# Refining a minibinder against an actinomycete cupin

Target, a cupin from Actinomycetes: MQDIKRVRVVVTGDRDGRSYISSDAPALGALVQPGRPTALTDVWHVAGVPADPTDSGEPPTDRPFTLAPPASGIVFRVVQFDPVSADEIAAMDGREIFAAMNASADHVGGETSPFMHRTRSLDFGLVLEGSLTMLLDDDVTEVSAGDIIIQRATSHAWENRGSQRALVAFVLVSAM

Starting binder, 71 residues: MSKRAERYIRQMKEIIKKYEGDEEVVKNMLHAMIIDLRNMGQSKEEILELIEEYYGEDPEAYEYLLELLEQ

Computed backbone of the complex, before any changes:
Amino acid sequence: MQDIKRVRVVVTGDRDGRSYISSDAPALGALVQPGRPTALTDVWHVAGVPADPTDSGEPPTDRPFTLAPPASGIVFRVVQFDPVSADEIAAMDGREIFAAMNASADHVGGETSPFMHRTRSLDFGLVLEGSLTMLLDDDVTEVSAGDIIIQRATSHAWENRGSQRALVAFVLVSAM
Amino acid sequence: MSKRAERYIRQMKEIIKKYEGDEEVVKNMLHAMIIDLRNMGQSKEEILELIEEYYGEDPEAYEYLLELLEQ
């Protein structure tokens, strides 16, 4: 896996009615998928909607990673997808990969891709860098830097079939 | 021959066009396409028909796809 891109995160705060920068630092941590060159870096968690903007949204460090957002909440996440050859994908175990994310229940798998999965969330994706193949049950497409994805709780898989890393910012909104 | 498999190879052909000139990426995507068609339950004969229909006029890609199909 290539080095994980540490995106700069600027967080604002209110101090006695005046705005200021409460944090300006690279996003740290990541779940690196076992046997797959993909890293998930959580940036901010929202426990519930309507959100309380005074709550800290710092990702918890005292709990296992979870793929889905908090119930009735939101996760903001940046995912790095490094290039993978077709042979490497064929050797990967999608069940094991999603189990390591505490996401066995979200794993669909099957004939389209070993990485097919579905969360009960409305997801907004913005491709920050590179290109990425999105596989659906009935369609396949390529998304590139500047493109937006709206994932409406449908089964999908991401594969980087190119030669350069891809970075995607995702906001997952918990859904019914 | 499945409508899903035909739709897939057609969409992949459009994706692969975007990488024209990058031989390594094009080969990787052609390889992934063969794996995906197999995973969709297409037989060797069905995949051969699709390859002939969509890549029969592209000798370099066609030859490589035939090599992959024999693996």

The site combines strand residues V140, T141 and E142, an acidic loop at D137 to D139, and a loop carrying R161, G162 and S163. The target's V84 to A86, E111 and T112 complete it. The binder's first helix follows the acidic loop and the strand, while its second lies across R161 and A86.

All structures and outcomes here are model predictions, not experimental results. Each step alters the best design so far, called the template, and is compared with it.

## Step 1: M12->T and I15->Q

The binder is changed by M12->T and I15->Q, and binding is predicted to be greatly impaired. In the template, both first-helix residues rest on the target's V140, and I15 also covers T141 and E142. The variant cannot be placed reliably. Polar replacements probably weaken this hydrophobic patch, although the pair does not reveal each one's share. Both are discarded.

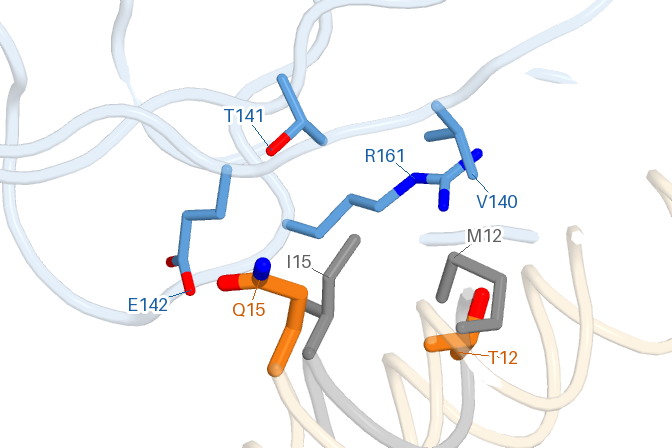
M12->T and I15->Q near target V140, T141 and E142, with old side chains gray, new ones orange and target residues blue. Each close-up shows one of several predicted models, with close polar atoms joined by dashes; a bond that most other predictions lack is treated as absent in the text.

## Step 2: Q11->L

With Q11->L, the binder is a weaker predicted hit than the template. Glutamine, in the first helix, hydrogen bonds to the target's D139 and the backbone of V140. Leucine still touches both residues but cannot form those bonds, which probably costs it here. Q11 stays.

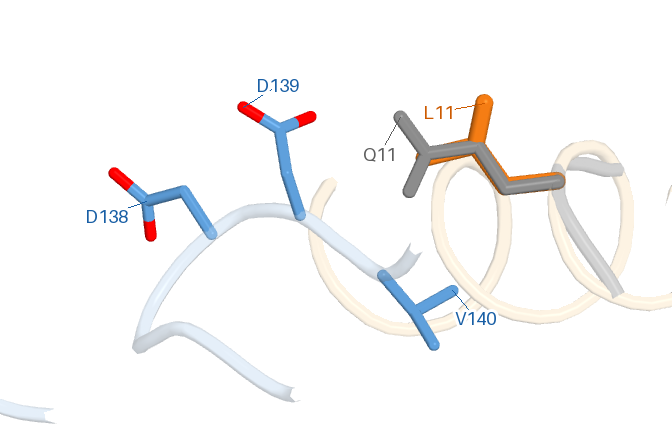
Q11->L beside target D138, D139 and V140.

## Step 3: V25->I and D36->P

The model suggests that V25->I with D36->P severely hinders recognition of the target. In the template's second helix, V25 sits against target G162 and S163, and D36 forms a salt bridge with R161. No dependable complex emerges for the variant. Proline removes the charge and tends to disrupt helices, while isoleucine may crowd the loop. Neither is kept.

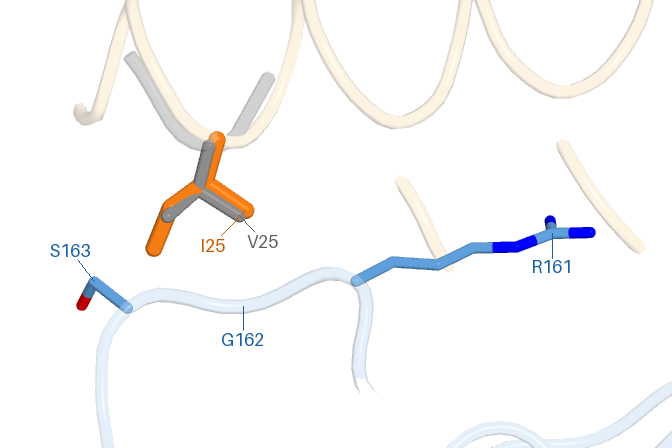
V25->I near target R161, G162 and S163.

## Step 4: R7->H

Next comes R7->H, which gives a looser predicted binder than the template. Arginine reaches from the first helix to form a salt bridge with target D139 and a hydrogen bond to the D138 backbone. Histidine manages only a hydrogen bond to D139, and binder Y8 also loses its bond to R161. The acidic loop seems to prefer a long, positive side chain, so R7 remains.

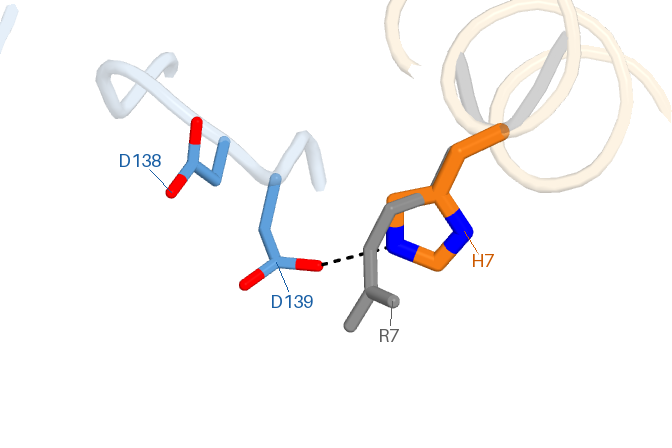
R7->H beside target D138 and D139.

## Step 5: Q11->Y and Y19->K

Changing Q11->Y and Y19->K together brings a large predicted loss of binding. Tyrosine at 11 keeps a hydrogen bond to target D139 but loses the one to the V140 backbone. Lysine at 19 trades a hydrogen bond and close packing with E142 for a salt bridge. Binder N28 also lets go of the V84 backbone. The new charge pair apparently cannot offset these losses, and both changes are dropped.

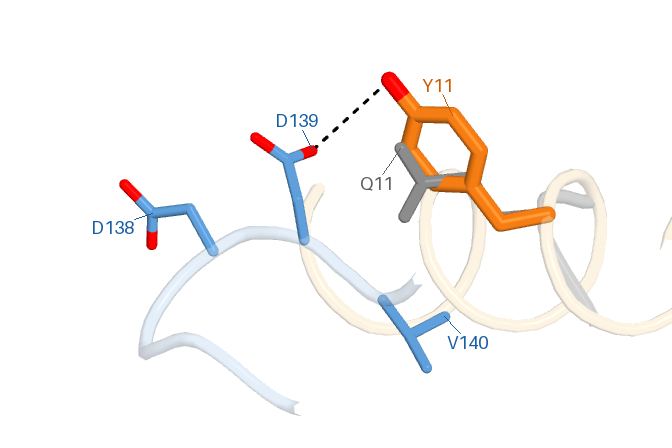
Q11->Y beside target D138, D139 and V140.

## Step 6: Y19->H

The binder with Y19->H is a stronger predicted hit than the template. At this end of the first helix, histidine both hydrogen bonds to target E142 and lies against it, just as tyrosine does. The smaller ring may fit the glutamate more comfortably, but the contacts alone do not explain the gain. This design becomes the template.

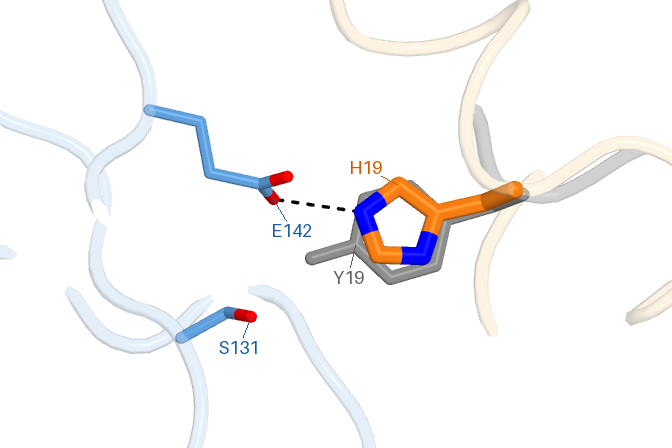
Y19->H near target S131 and E142.

## Step 7: V25->E

According to the model, V25->E hinders recognition. Glutamate preserves valine's contact with target G162 and S163, and adds hydrogen bonds to the side chain and backbone of S163. Extra bonds need not pay for themselves: a longer, charged side chain may fit poorly or shed water at too high a cost. The template keeps V25.

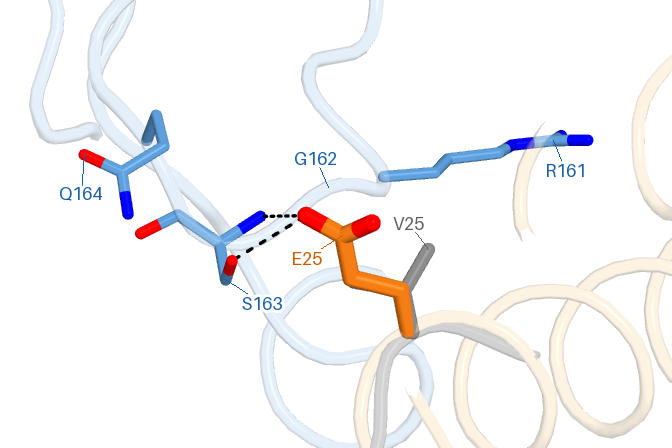
V25->E beside target G162, S163 and Q164.

## Step 8: H19->Y and M29->Y

The pair H19->Y and M29->Y yields a far looser predicted binder. The restored Y19 contacts target E142 as before. In the second helix, Y29 lies against R161 as methionine does, and adds hydrogen bonds to T133 and E142. Undoing step 6 presumably accounts for part of the loss, and the rigid ring at 29 may fit badly despite its new bonds. Neither change is retained.

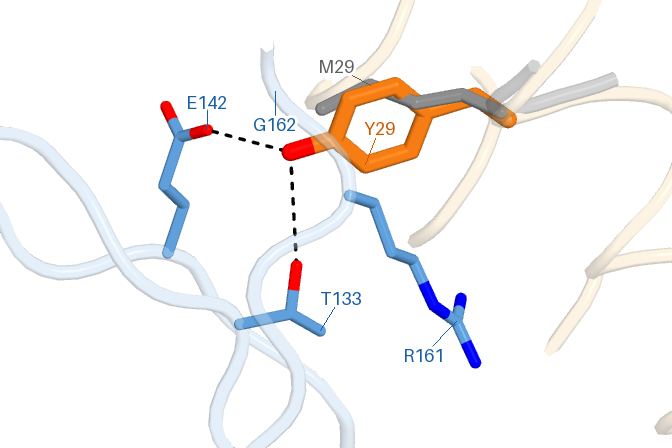
M29->Y among target T133, E142 and R161.

## Step 9: I15->Q

The binder is changed by I15->Q alone, and a severe impairment is predicted. Glutamine still covers target V140, T141 and E142, even adding a hydrogen bond to the V140 backbone, but binder M29 loses touch with R161. This isolates one change from step 1 and suggests that a polar amide cannot replace isoleucine's hydrophobic surface against the strand. I15 stays.

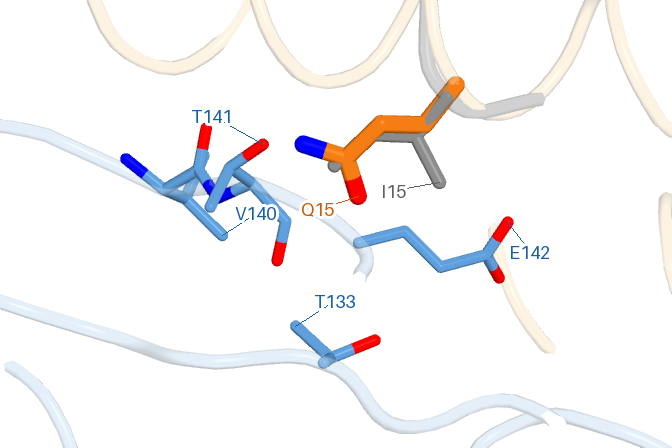
I15->Q against target V140, T141 and E142.

## Step 10: A32->M

With A32->M, the binder is a predicted hit comparable to the template. Alanine, in the second helix, touches target R161, and methionine extends that contact to A86 and I89. There appears to be room for a flexible nonpolar chain, but filling it brings no clear benefit. The template is unchanged.

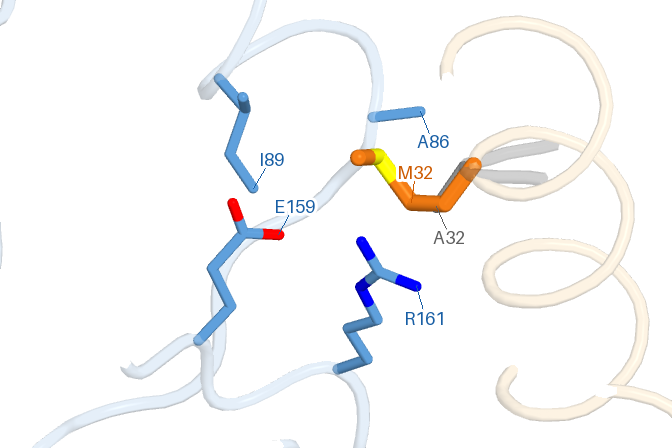
A32->M near target A86, I89 and R161.

## Step 11: Q11->I and M40->Y

The model suggests that Q11->I with M40->Y leaves recognition about the same. Isoleucine touches target V140 but loses glutamine's hydrogen bonds. Binder R7 also loses its bond to the D138 backbone, and I15 its contact with V140. In the second helix, M40 only grazes E111, whereas tyrosine settles against E111 and T112. That gain may balance the losses, though neither change is tested alone. The pair is not adopted.

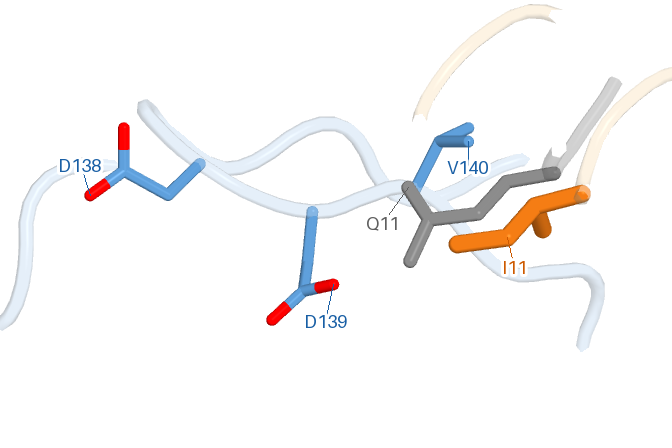
Q11->I beside target D138, D139 and V140.

## Step 12: A32->K and M40->L

Under evaluation are A32->K and M40->L, and the result is a much looser predicted binder. The template's A32 touches target R161 and its M40 brushes E111, but the variant has no trustworthy placement. Lysine would put a positive charge beside the arginine, a plausible source of repulsion, though leucine's part is unknown. Both are set aside.

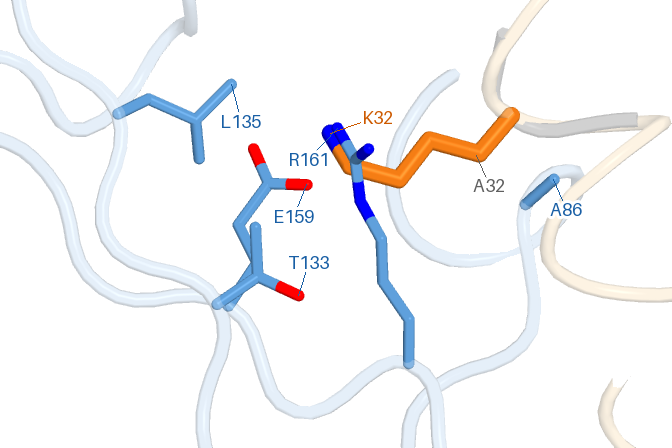
A32->K near target A86, E159 and R161, with the variant overlaid on the earlier design's pose.

## Step 13: N39->D

The change N39->D is followed by a sharp drop in predicted binding. Asparagine, in the second helix, makes only glancing contact with target E111, yet with aspartate the model finds no convincing complex. The two side chains are similar in shape, so repulsion from E111 is the likely cause. N39 is retained.

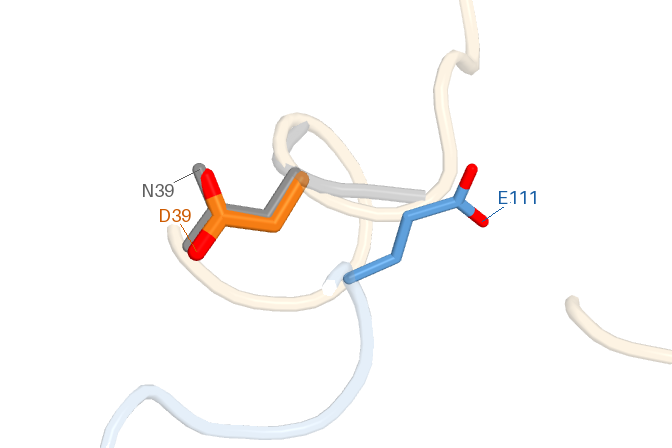
N39->D beside target E111, with the variant overlaid on the earlier design's pose.

## Step 14: R4->Q and D36->S

The binder with R4->Q and D36->S is a far weaker predicted hit. In the template, first-helix R4 forms a salt bridge with target E111 and hydrogen bonds to T112 and the D137 backbone, while D36 pairs with R161. Both shorter, neutral replacements only skim the target. Losing these complementary charges probably explains the result, though their shares cannot be separated. R4 and D36 stay.

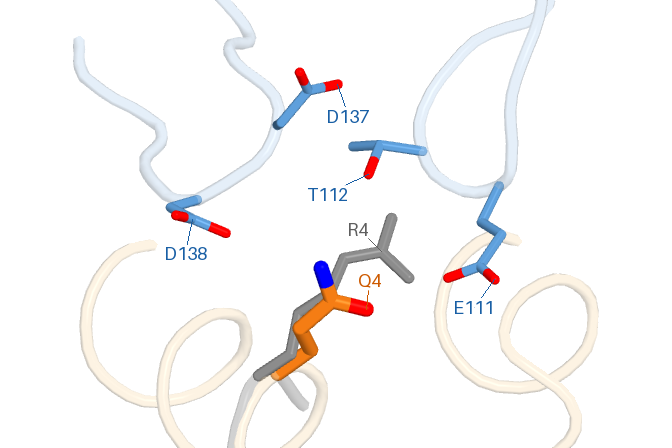
R4->Q near target E111, T112 and D137.

## Step 15: I15->Y and N28->I

In the model, I15->Y with N28->I greatly hinders recognition. The template's I15 covers the target strand, and second-helix N28 rests on S85 while hydrogen bonding to the backbones of V84, A86 and R161. The variant's position is uncertain. Isoleucine cannot supply those bonds, and tyrosine may be too bulky at 15, so either could be responsible. Both are discarded.

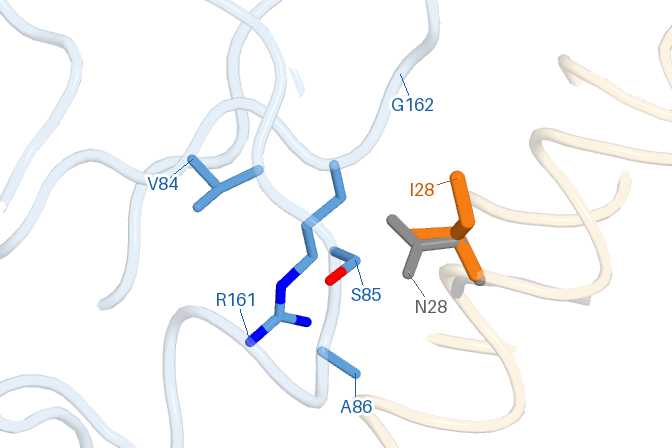
N28->I near target V84, S85, A86 and R161, with the variant overlaid on the earlier design's pose.

## Step 16: E24->D and V25->A

Together, E24->D and V25->A give a tighter predicted binder than the template. Second-helix position 24 has no lasting target contact before or after. Alanine at 25 keeps touching target G162 but leaves S163, which gains a hydrogen bond from binder loop residue D22. A smaller side chain may let that loop approach, consistent with the poorer results for larger residues at 25. Credit still belongs to the pair, and both enter the template.

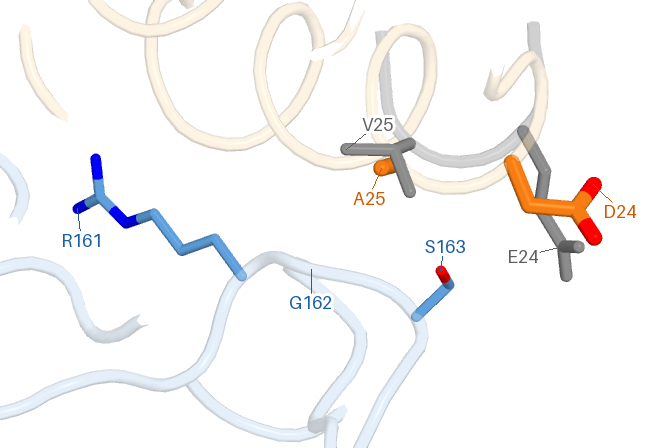
E24->D and V25->A, shown with target R161, G162 and S163.

## Step 17: M29->Y and N39->E

The binder is changed by M29->Y and N39->E, with a large predicted impairment. In the template, M29 lies against target R161 and N39 now rests on E111. The variant cannot be positioned with confidence. Both changes echo earlier setbacks, a ring at 29 and an acid facing E111, and either may contribute. Neither carries forward.

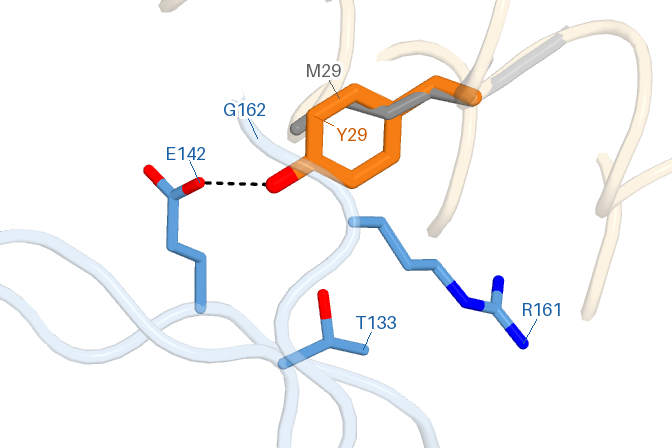
M29->Y near target T133, E142 and R161.

## Step 18: I15->S and A32->V

With I15->S and A32->V, the binder is a much weaker predicted hit. Serine gives up isoleucine's packing along target V140 to E142 and instead hydrogen bonds to the E142 backbone, which binder K18 now also reaches. Valine at 32 touches A86, I89 and R161, as methionine does in step 10 without penalty. Suspicion therefore falls on position 15, although valine is not tested alone. The template stands.

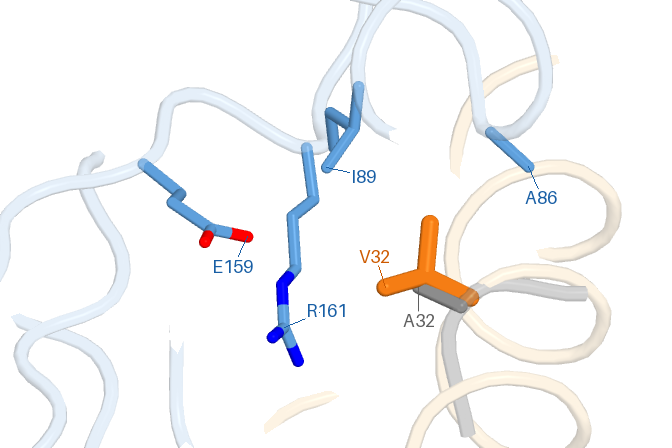
A32->V near target A86, I89 and R161.

## The resulting design

The best design is the template from step 16, carrying Y19->H, E24->D and V25->A. It is predicted to bind better than the starting design, and its interface is modelled with confidence.

Final binder: MSKRAERYIRQMKEIIKKHEGDEDAVKNMLHAMIIDLRNMGQSKEEILELIEEYYGEDPEAYEYLLELLEQ

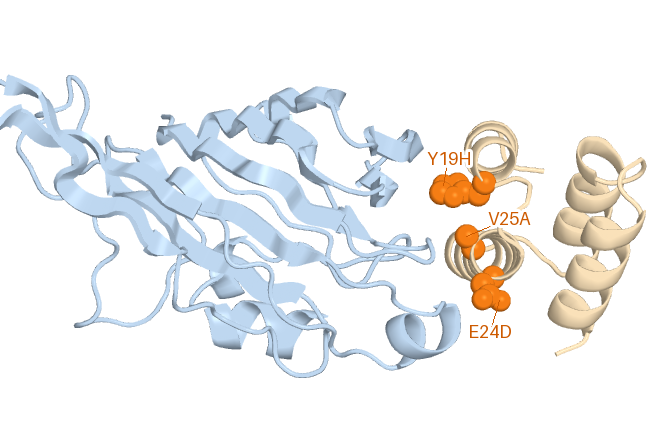
The whole final complex, with the target pale blue, the binder pale orange and side chains that differ from the start as orange spheres.

## What this target wants

Along the first helix, the predictions favor long, positive side chains at binder positions 4 and 7, facing the target's acidic loops. Glutamine suits position 11, where it bonds to D139 and the V140 backbone, although a pairing of I11 with Y40 is tolerated. The strand around V140 calls for hydrophobic cover from Y8, M12 and I15, with the clearest evidence for isoleucine at 15. Histidine is preferred to tyrosine at 19, opposite E142.

Along the second helix, the favored designs surround target R161 with flexible M29, nonpolar position 32 and acidic D36, while N28 bonds to nearby backbone. These assignments rest largely on paired changes. Alanine at 25, together with D24, is favored beside G162, where binder D22 can reach S163.

The predictions argue against polar residues at 15, an acid at 39 and glutamate at 25. Less directly, they disfavor tyrosine at 29, lysine at 32 and proline at 36. Added hydrogen bonds often accompany poorer outcomes here, so shape and charge appear to be better guides than extra contacts.